# Designing an antibody Fv against a Pleosporales DRBM domain-containing protein

An arginine on a target loop sits between the antibody's heavy and light chains, meeting an acidic side chain from each. It belongs to a DRBM domain-containing protein from Pleosporales, and the sequence shown may be one domain of that protein.

Target: MATSRSETYVQKLQSYCASNRLEPPQFQDFSDPRGIRTAWSSSVFVQGREFRAHLWRDYRYLEQSREEAAEIAYKAIAVTSGYPPGR

Starting Fv: VH: QVQLLESGAVLARPGTSVKISCKASGFSITDYQIHWVKQRPGQGLEWIGGNDALLDATMYDPKFQGRVTITADTSTSTVFMELSSLRSEDTAVYYCAREEDFYIDYWGQGTLVTVSS VL: DIQMTQSPSSLSASVGDRVTITCKASQDIDKDLSWYQQKPEKAPKSLIYYADRLEDGVPSRFSGSGSGTDYTLTISSLQPEDFATYYCLQNFIDPLTFGGGTKVEIK

Folding the sequences together gives this model.
């Protein structure tokens, strides 16, 4: 993989879990019929805790739905628990 | 540069049909949905229907079901709307519009259809 | 079908005024609402998507807010080029429905 300054939150979350000896993140996708069109959303589970994307997206944007779920999870787990408050 | 270029203005008689074209450039019509919107003179915007060229799927407002046909030709990057059994209330500007992820982001210039009795 | 009730239908304002336009949906549309600007004899132009996200190139004096059934477009300081008709659109469920429009006129 080429080095990038814009690493995805899916990649960050995967790396965080690996570095901390956690099971890999588990994604789940959901569908919602909107007439003829179908909208998609995603969750990611980290150690059984669910983090849900807020947007419902067109099928072409399922990867972005997973990215949103991963961003929410990463910010809740890795950023909040990285260093103790008061450092 | 995203562009939607519609066919020229049409004068039509009641009871006939009209077919409007919408040629896309700067993107592939298989990557986006294309919608059609009606605007009568001095009036608001009204959705007619849309097409997903990748899924070969078409959706219509029930008010237009049976009189409108939306089709796509991916080889020419063009979406069409055909409206049949024209009436005076069909006199309007017809816009094609591109949808990205449940919002419309680009509009054609509009095609004036005039139905004169 | 989801009904979109847009208000006011018209308003008169001066350059520099703060303008607020509202749309009310007949059911929860989960922020799948967009705002468009249309000048006479021109195609509509996209302003805001997903209720509160500004399209690229749209001036920051435009903002959107709301959730559930109640949504608002605000112009913080009206400019001469902002005199136009504004429409909301719900893209939550077919058929897509527009609000009735709000004509912003010069006072």
């Amino acid at each position: 993989m080429a080095t990038s300054r814009s690493e995805t939150y899916v990649q960050k979350l995967q790396s965080y879990c690996a570095s901390n000896r956690l099971e890999p993140p588990q994604f789940q996708d959901f569908s919602d019929p909107r007439g003829i069109r179908t909208a998609w959303s995603s969750s990611v589970f980290v150690q059984g805790r669910e983090f849900r994307a807020h947007l419902w997206r067109d099928y072409r944007y399922l990867e972005q739905s997973r990215e949103e779920a991963a961003e929410i999870a990463y910010k809740a787990i890795a950023v909040t628990s990285g260093y103790p408050p008061g450092r | 540069q995203v562009q939607l270029l519609e066919s020229g203005a049409v004068l039509a008689r009641p009871g006939t049909s009209v077919k409007i074209s919408c040629k896309a450039s700067g993107f592939s019509i298989t990557d986006y949905q294309i919608h059609w919107v009606k605007q009568r003179p001095g009036q608001g915007l009204e959705w007619i229907g849309g097409n997903d060229a990748l899924l070969d799927a078409t959706m219509y407002d029930p008010k237009f079901q049976g009189r409108v046909t939306i089709t796509a030709d991916t080889s020419t990057s063009t979406v069409f709307m055909e409206l049949s059994s024209l009436r005076s209330e069909d006199t309007a500007v017809y816009y094609c519009a591109r949808e990205e992820d449940f919002y419309i982001d680009y509009w054609g210039q509009g095609t004036l259809v005039t139905v004169s009795s | 079908d989801i009904q979109m009730t847009q208000s006011p239908s018209s308003l008169s304002a001066s350059v520099g005024d703060r303008v607020t336009i509202t749309c009310k949906a007949s059911q929860d549309i989960d922020k799948d609402l967009s705002w468009y600007q249309q000048k006479p004899e021109k195609a509509p132009k996209s302003l805001i998507y997903y209720a509160d996200r500004l399209e690229d190139g749209v001036p920051s004096r435009f903002s959107g807010s709301g959730s559930g059934t109640d949504y608002t477009l605000t112009i913080s300081s009206l400019q001469p080029e902002d005199f136009a008709t504004y429409y909301c659109l719900q893209n939550f469920i077919d058929p897509l429905t527009f609000g009735g429009g709000t004509k912003v006129e010069i006072k």

Every structure and every change in binding here is a computational prediction, not a measurement. Numbering runs sequentially along each chain, and antibody residues are marked heavy or light.

That arginine is target Arg37. The site is mostly loop, spanning target Arg34 to Ala39 and Leu55 to Tyr61, and is rich in positive charge. Each candidate is made from and compared with the current lead, which begins as the starting Fv.

## Candidate 1

Heavy Asp101 in CDR-H3 forms a salt bridge with target Arg57, hydrogen-bonds to the Asp58 backbone and rests against Tyr61. Light Leu96 grazes target Arg37. What follows from heavy D101E with light L96M?

Result: The pair is predicted to be strongly deleterious, and no reliable complex emerges. Glutamate keeps the charge but may reach too far for aspartate's bonds, though methionine could also contribute.

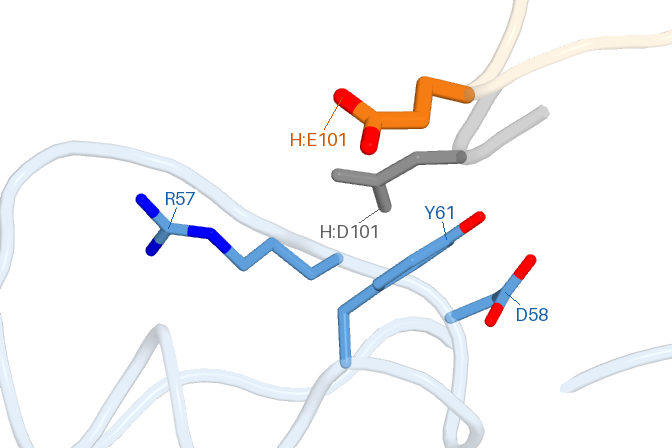
Heavy D101E near target Arg57, Asp58 and Tyr61, with the old side chain gray, the new one orange and target residues blue. These views use one predicted model apiece and draw its polar contacts as dashes; a bond that most other predictions lack is treated as absent in the text.

## Candidate 2

In CDR-H1, heavy Asp31 hydrogen-bonds through its backbone to target Arg60, while heavy Tyr32 brushes target Arg60 and Tyr61. How does heavy D31Y/Y32Q fare?

Result: A strongly deleterious effect is predicted, with the binding arrangement left uncertain. A backbone bond needs no particular side chain, so the cause may be altered loop shape or lost negative charge near the arginine.

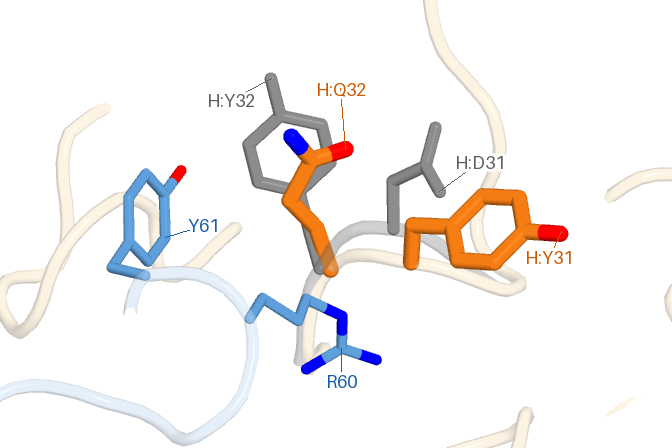
Heavy D31Y/Y32Q overlaid on the earlier pose, with target Arg60 and Tyr61.

## Candidate 3

Heavy Gln33 in CDR-H1 lies against target Arg37, and heavy Leu55 in CDR-H2 against target Tyr59. What does heavy Q33H/L55K do?

Result: It is predicted to be beneficial and becomes the current lead. Both new residues keep the same partners, while light Asn91 and Asp94 gain backbone hydrogen bonds with target Arg37 and Arg34, respectively. Histidine's flat ring may suit the arginine, and lysine's hydrocarbon stem can stand in for leucine, but their contributions cannot be separated.

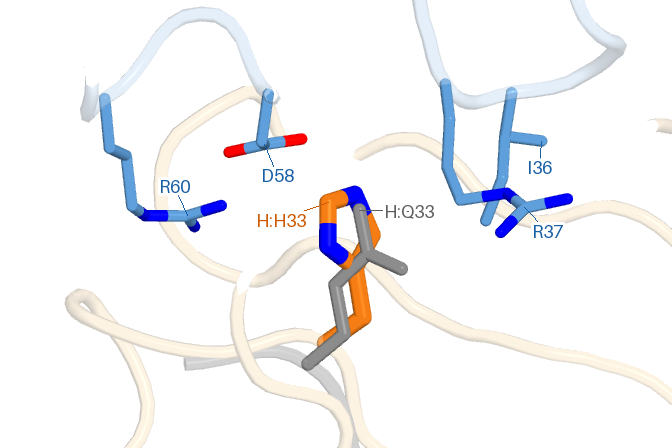
Heavy Q33H with target Ile36, Arg37, Asp58 and Arg60.

## Candidate 4

In CDR-L3, light Phe92 contacts target Arg34. Light Asp94 forms a salt bridge with target Arg37 and hydrogen-bonds to the Arg34 and Ile36 backbones. What is the effect of light F92M/D94L?

Result: These replacements are predicted to be strongly deleterious, leaving no trustworthy placement. Leucine can supply neither aspartate's charge nor its side-chain hydrogen bonds, a likely cost alongside the lost aromatic ring.

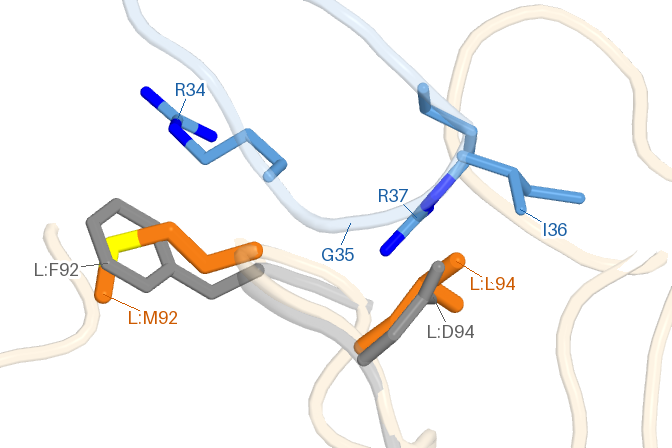
Light F92M/D94L overlaid on the earlier pose, with target Arg34, Gly35, Ile36 and Arg37.

## Candidate 5

Heavy Lys55 touches target Tyr59. Heavy Phe102 in CDR-H3 nestles among target Arg34, Arg37, Ala39, Arg57 and Asp58. What happens with heavy K55L/F102Y?

Result: The prediction is strongly deleterious, and the complex cannot be modelled with confidence. Leucine at heavy 55 was compatible with the starting interface, so suspicion falls on tyrosine, whose hydroxyl may not fit these close surroundings.

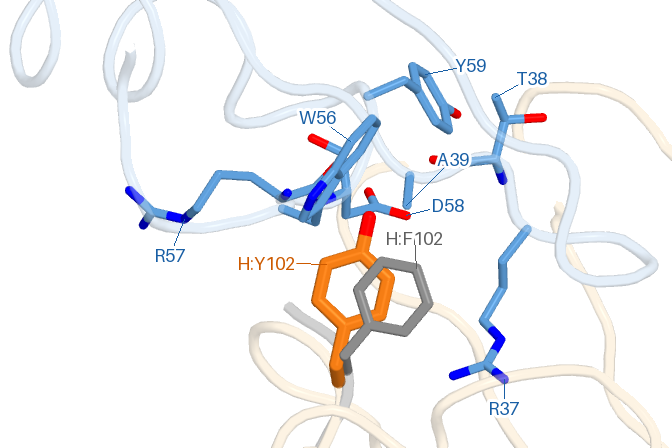
Heavy F102Y overlaid on the earlier pose, with target residues including Arg37, Ala39, Arg57 and Asp58.

## Candidate 6

Light Phe92 lies against target Arg34, and light Asp94 pairs with target Arg37 and bonds to the nearby backbone. How does light F92N/D94N compare?

Result: This candidate is predicted to be strongly deleterious, with no dependable binding mode. Asparagine resembles aspartate in size and can hydrogen-bond, which suggests that the charge matters. The phenylalanine ring is also removed, however, so either loss could be responsible.

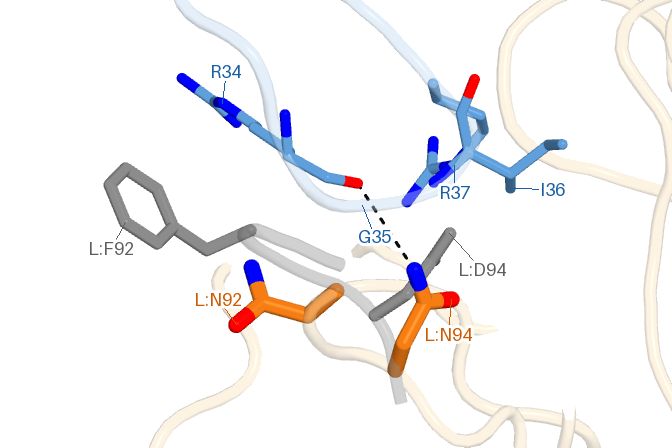
Light F92N/D94N with target Arg34, Gly35, Ile36 and Arg37.

## Candidate 7

Heavy Glu99 in CDR-H3 forms a salt bridge with target Arg37, and light Asp32 in CDR-L1 forms one with target Arg34. What comes of heavy E99D with light D32Y?

Result: The combination is predicted to be beneficial and takes over as the current lead. Heavy Asp99 keeps its bridge with a shorter side chain. Light Tyr32 gives up the ion pair but rests against target Trp56 and hydrogen-bonds to its backbone. The gain may come from that aromatic contact, a less flexible bridge, or both.

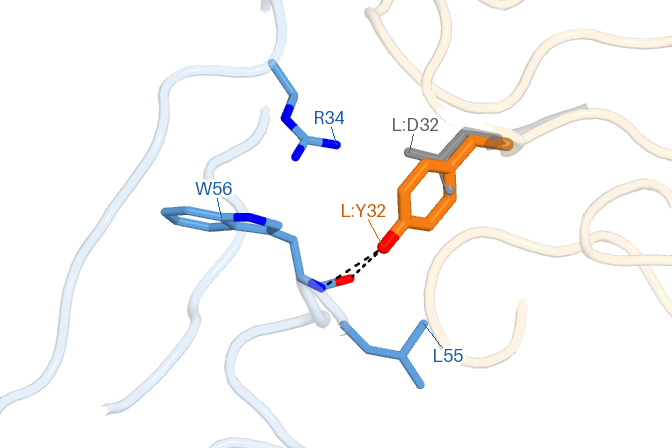
Light D32Y with target Arg34, Leu55 and Trp56.

## Candidate 8

Heavy His35 only skims target Arg37, while heavy Glu100 in CDR-H3 touches and hydrogen-bonds to target Tyr61. What does heavy H35D/E100F bring?

Result: A deleterious change is predicted. Heavy Phe100 still touches target Tyr61, without the hydrogen bond, and heavy Asp35 makes no lasting target contact. The aspartate may place a charge where it has no partner, or the ring may suit the loop poorly.

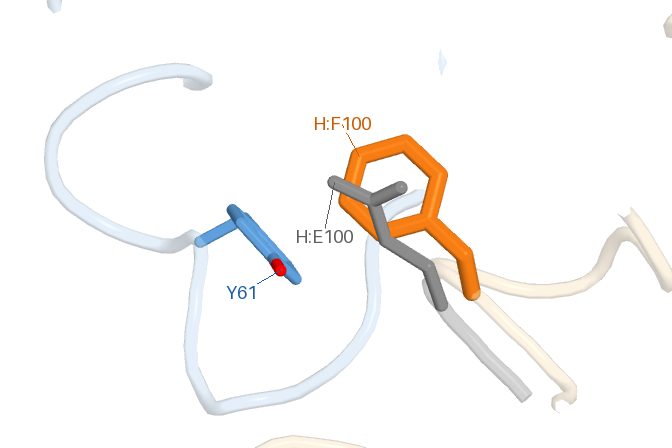
Heavy E100F with target Tyr61.

## Candidate 9

Heavy Leu54 in CDR-H2 leans on target Tyr59, and light Leu96 lies at the fringe of target Arg37. How does heavy L54V with light L96N perform?

Result: The pair is predicted to be deleterious. The shorter valine no longer reaches the target steadily, and heavy Asp52 also loses target Tyr59. Light Asn96 remains a marginal contact. Looser packing at the tyrosine may contribute, as may a polar residue where the antibody chains meet.

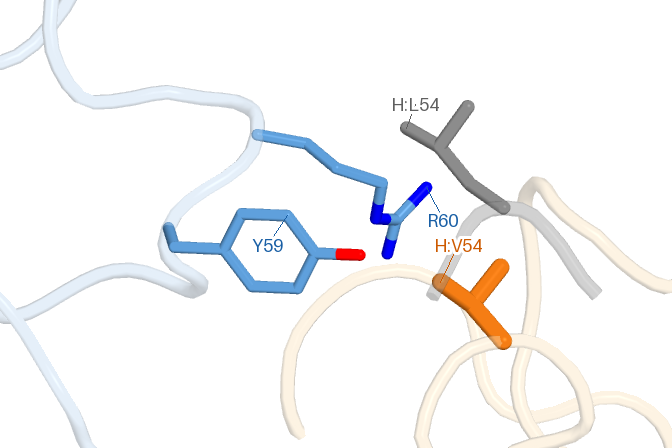
Heavy L54V with target Tyr59 and Arg60.

## Candidate 10

Heavy Met59 in CDR-H2 covers target Ile36 and Arg37, and light Leu96 grazes the same arginine. What is expected of heavy M59R with light L96V?

Result: The replacements are predicted to be strongly deleterious. Heavy Arg59 keeps methionine's partners but brings its positive charge close to target Arg37, making repulsion the likeliest explanation. Light Val96 makes only slight contact, and its share is unknown.

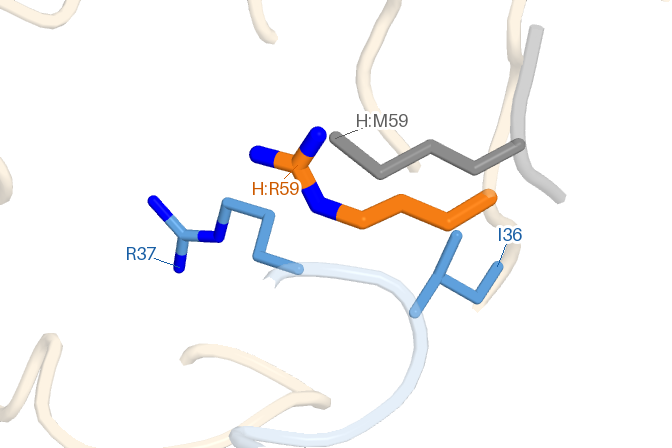
Heavy M59R with target Ile36 and Arg37.

## Candidate 11

Heavy Asp31 bonds through its backbone to target Arg60, and heavy Phe102 sits among target Arg37, Ala39, Arg57 and Asp58. What does heavy D31E/F102I do?

Result: The modelled effect is strongly deleterious. Heavy Glu31 keeps the backbone bond, but heavy Ile102 retains only a glancing contact with target Arg57. A branched side chain probably cannot fill the space that the flat ring occupies.

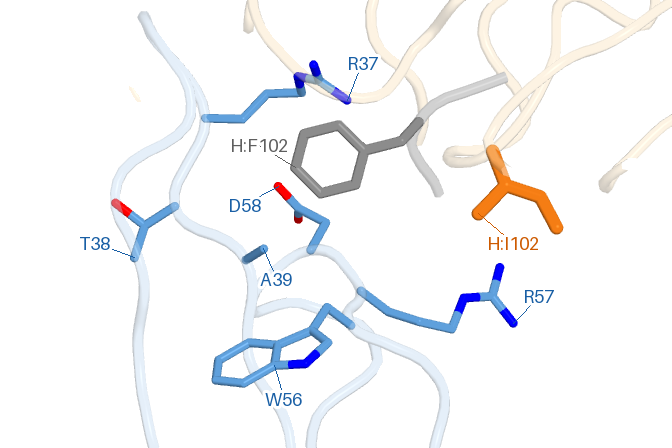
Heavy F102I with target residues including Arg37, Ala39, Arg57 and Asp58.

## Candidate 12

Heavy Asp52 in CDR-H2 forms a salt bridge with target Arg60 and hydrogen-bonds to target Tyr59, which heavy Leu54 also touches. How does heavy D52S/L54V fare?

Result: It is predicted to be neutral, and the current lead stays. Heavy Ser52 just brushes target Ile36, and heavy Val54 has no steady partner. Heavy Lys55 leaves target Tyr59 to hydrogen-bond with Thr38 and the Ile36 backbone. This rearrangement may offset the losses, suggesting that the tyrosine contacts are replaceable.

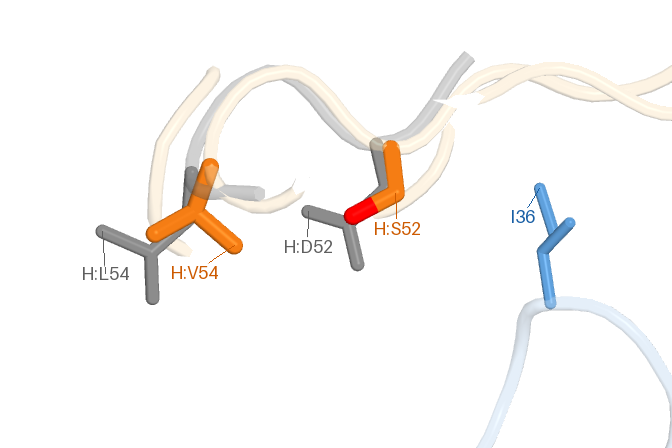
Heavy D52S/L54V near target Ile36, with the earlier binder overlaid on the new pose.

## Candidate 13

Heavy Thr30 in CDR-H1 makes a backbone hydrogen bond to target Arg60, which heavy Tyr32 lightly touches. What follows from heavy T30R/Y32W?

Result: This is predicted to be deleterious. Both positions keep their contacts, but heavy Asp52 loses target Tyr59 and heavy Met59 loses target Arg37. Added bulk or positive charge may shift the fit, though the local contacts offer no clear explanation.

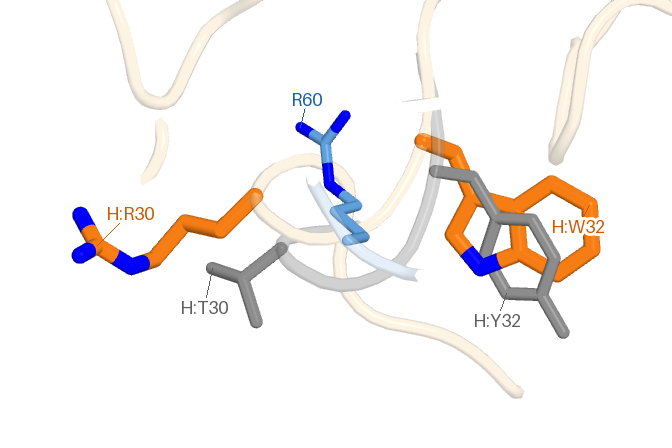
Heavy T30R/Y32W with target Arg60.

## Candidate 14

Heavy Phe102 lies between target Arg37 and Arg57, and light Tyr50 in CDR-L2 rests on target Leu55. What happens with heavy F102K and light Y50W?

Result: The prediction is strongly deleterious, and no credible complex is found. Lysine removes the ring and puts positive charge between arginines, a probable mismatch. The tryptophan cannot be judged separately.

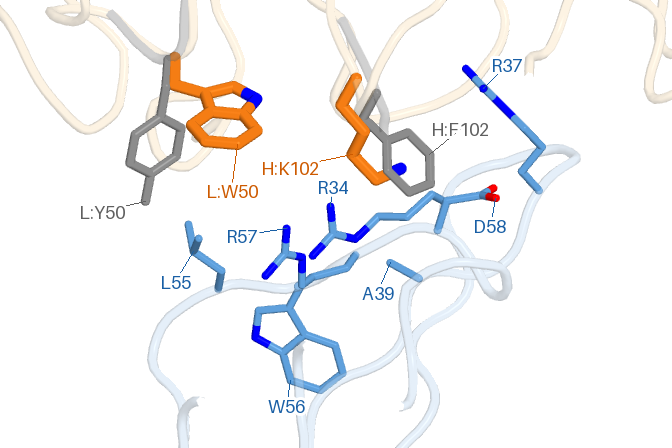
Heavy F102K and light Y50W overlaid on the earlier pose, with target residues including Arg37, Leu55 and Arg57.

## Candidate 15

Heavy Asp31 reaches target Arg60 through its backbone, while heavy Phe102 contacts target Arg37, Ala39, Arg57 and Asp58. What is the effect of heavy D31W/F102I?

Result: The pair is predicted to be strongly deleterious, with no settled binding geometry. Candidate 11 also carries heavy Ile102 yet still yields a modelled interface, so tryptophan at heavy 31 appears less suitable than glutamate, perhaps through bulk or missing charge.

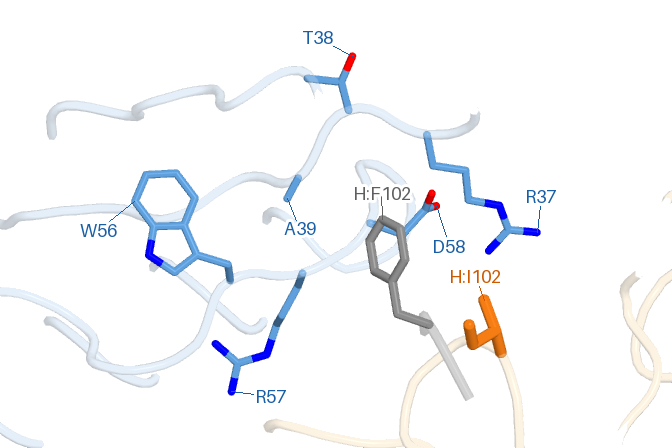
Heavy F102I with target residues including Arg37, Ala39, Trp56 and Arg57.

## Candidate 16

Heavy His33 lies against target Arg37, and light Tyr32 against target Trp56, bonding to its backbone. How does heavy H33E with light Y32D compare?

Result: A neutral effect is predicted, so the current lead is kept. Heavy Glu33 forms a salt bridge with target Arg37 but approaches the like-charged target Asp58. Light Asp32 trades target Trp56 for a bridge to Arg34. These gains and costs appear to cancel.

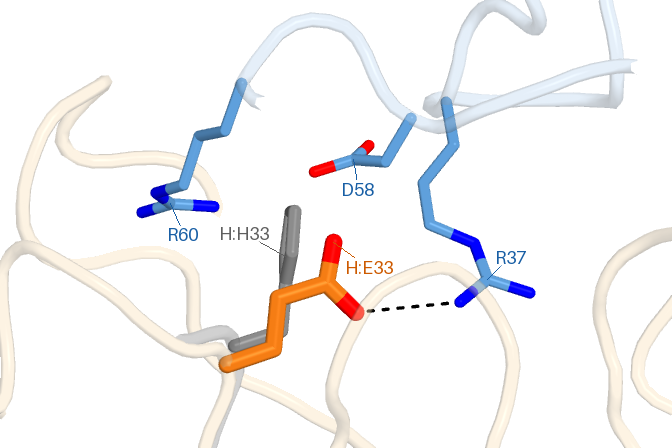
Heavy H33E with target Arg37, Asp58 and Arg60.

## Candidate 17

Heavy Glu100 hydrogen-bonds to target Tyr61, and light Ile93 in CDR-L3 touches target Arg34. What comes of heavy E100P with light I93L?

Result: The candidate is predicted to be beneficial and becomes the current lead. Heavy Pro100 only grazes target Asp58 and Tyr61, so the old hydrogen bond seems dispensable. Light Leu93 stays against target Arg34, while light Asn91 and Asp94 gain hydrogen bonds to target Arg37 and the Ile36 backbone, respectively. Proline may stiffen CDR-H3, or leucine may seat CDR-L3 better.

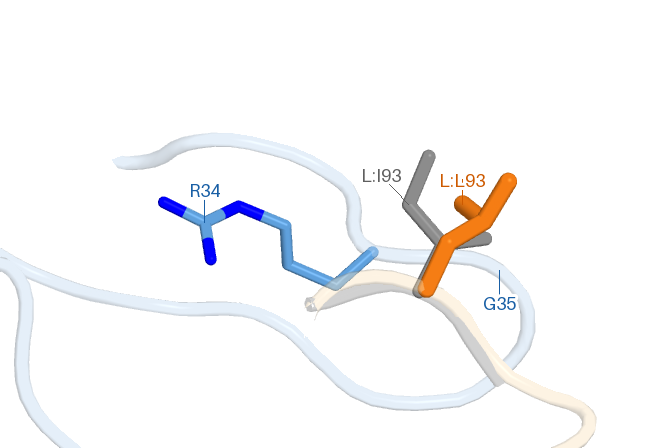
Light I93L with target Arg34 and Gly35.

## Candidate 18

Heavy Asp101 pairs with target Arg57 and bonds to the Asp58 backbone. Light Asp94 pairs with target Arg37 and bonds to the backbone around it. What does heavy D101P with light D94T do?

Result: These replacements are predicted to be strongly deleterious, and the Fv's position becomes uncertain. Both remove an acid that meets an arginine, probably the main cost. A second consecutive proline may also distort CDR-H3.

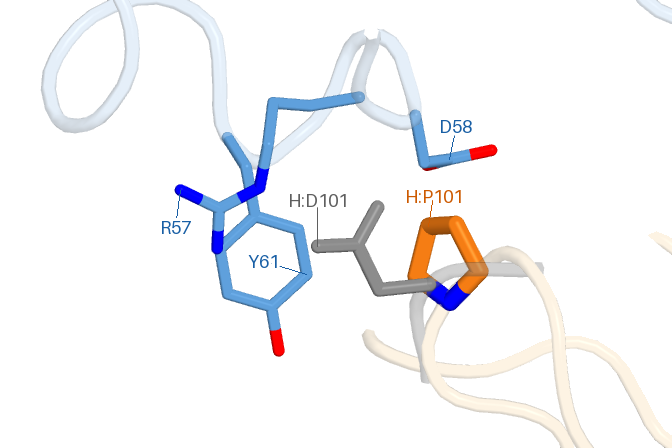
Heavy D101P overlaid on the earlier pose, with target Arg57, Asp58 and Tyr61.

## The final design

Candidate 17 is the best overall, carrying heavy Q33H/L55K/E99D/E100P and light D32Y/I93L. It is predicted to bind far better than the starting Fv, with a confidently modelled interface.

Final Fv: VH: QVQLLESGAVLARPGTSVKISCKASGFSITDYHIHWVKQRPGQGLEWIGGNDALKDATMYDPKFQGRVTITADTSTSTVFMELSSLRSEDTAVYYCARDPDFYIDYWGQGTLVTVSS VL: DIQMTQSPSSLSASVGDRVTITCKASQDIDKYLSWYQQKPEKAPKSLIYYADRLEDGVPSRFSGSGSGTDYTLTISSLQPEDFATYYCLQNFLDPLTFGGGTKVEIK

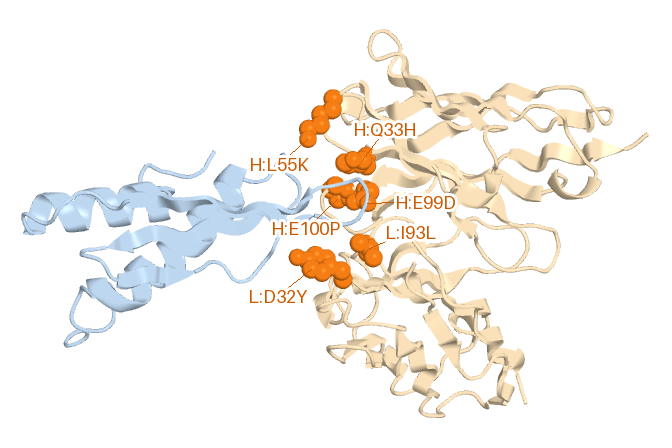
The final complex, with the target pale blue, the binder pale orange and side chains that differ from the start as orange spheres.

## What this target wants from a binder

The predictions favor short acids facing the target's arginines: light Asp94 and heavy Asp99 at Arg37, and heavy Asp101 at Arg57. They also favor phenylalanine at heavy 102, between those arginines. Every candidate replacing light Asp94, heavy Asp101 or heavy Phe102 is predicted to be strongly deleterious, although each carries a second replacement.

Around this core, the favored design has heavy His33 and Met59 against target Arg37, light Phe92 and Leu93 against target Arg34, light Tyr32 at target Trp56, and proline at heavy 100. The CDR-H2 contacts with target Tyr59 and Arg60 appear more negotiable.

The predictions argue against positive charge beside target Arg37, bulky replacements at heavy 30 to 32, and assuming that similar side chains are interchangeable in the core. Extra salt bridges bring no automatic gain, especially when the new acid also sits near target Asp58.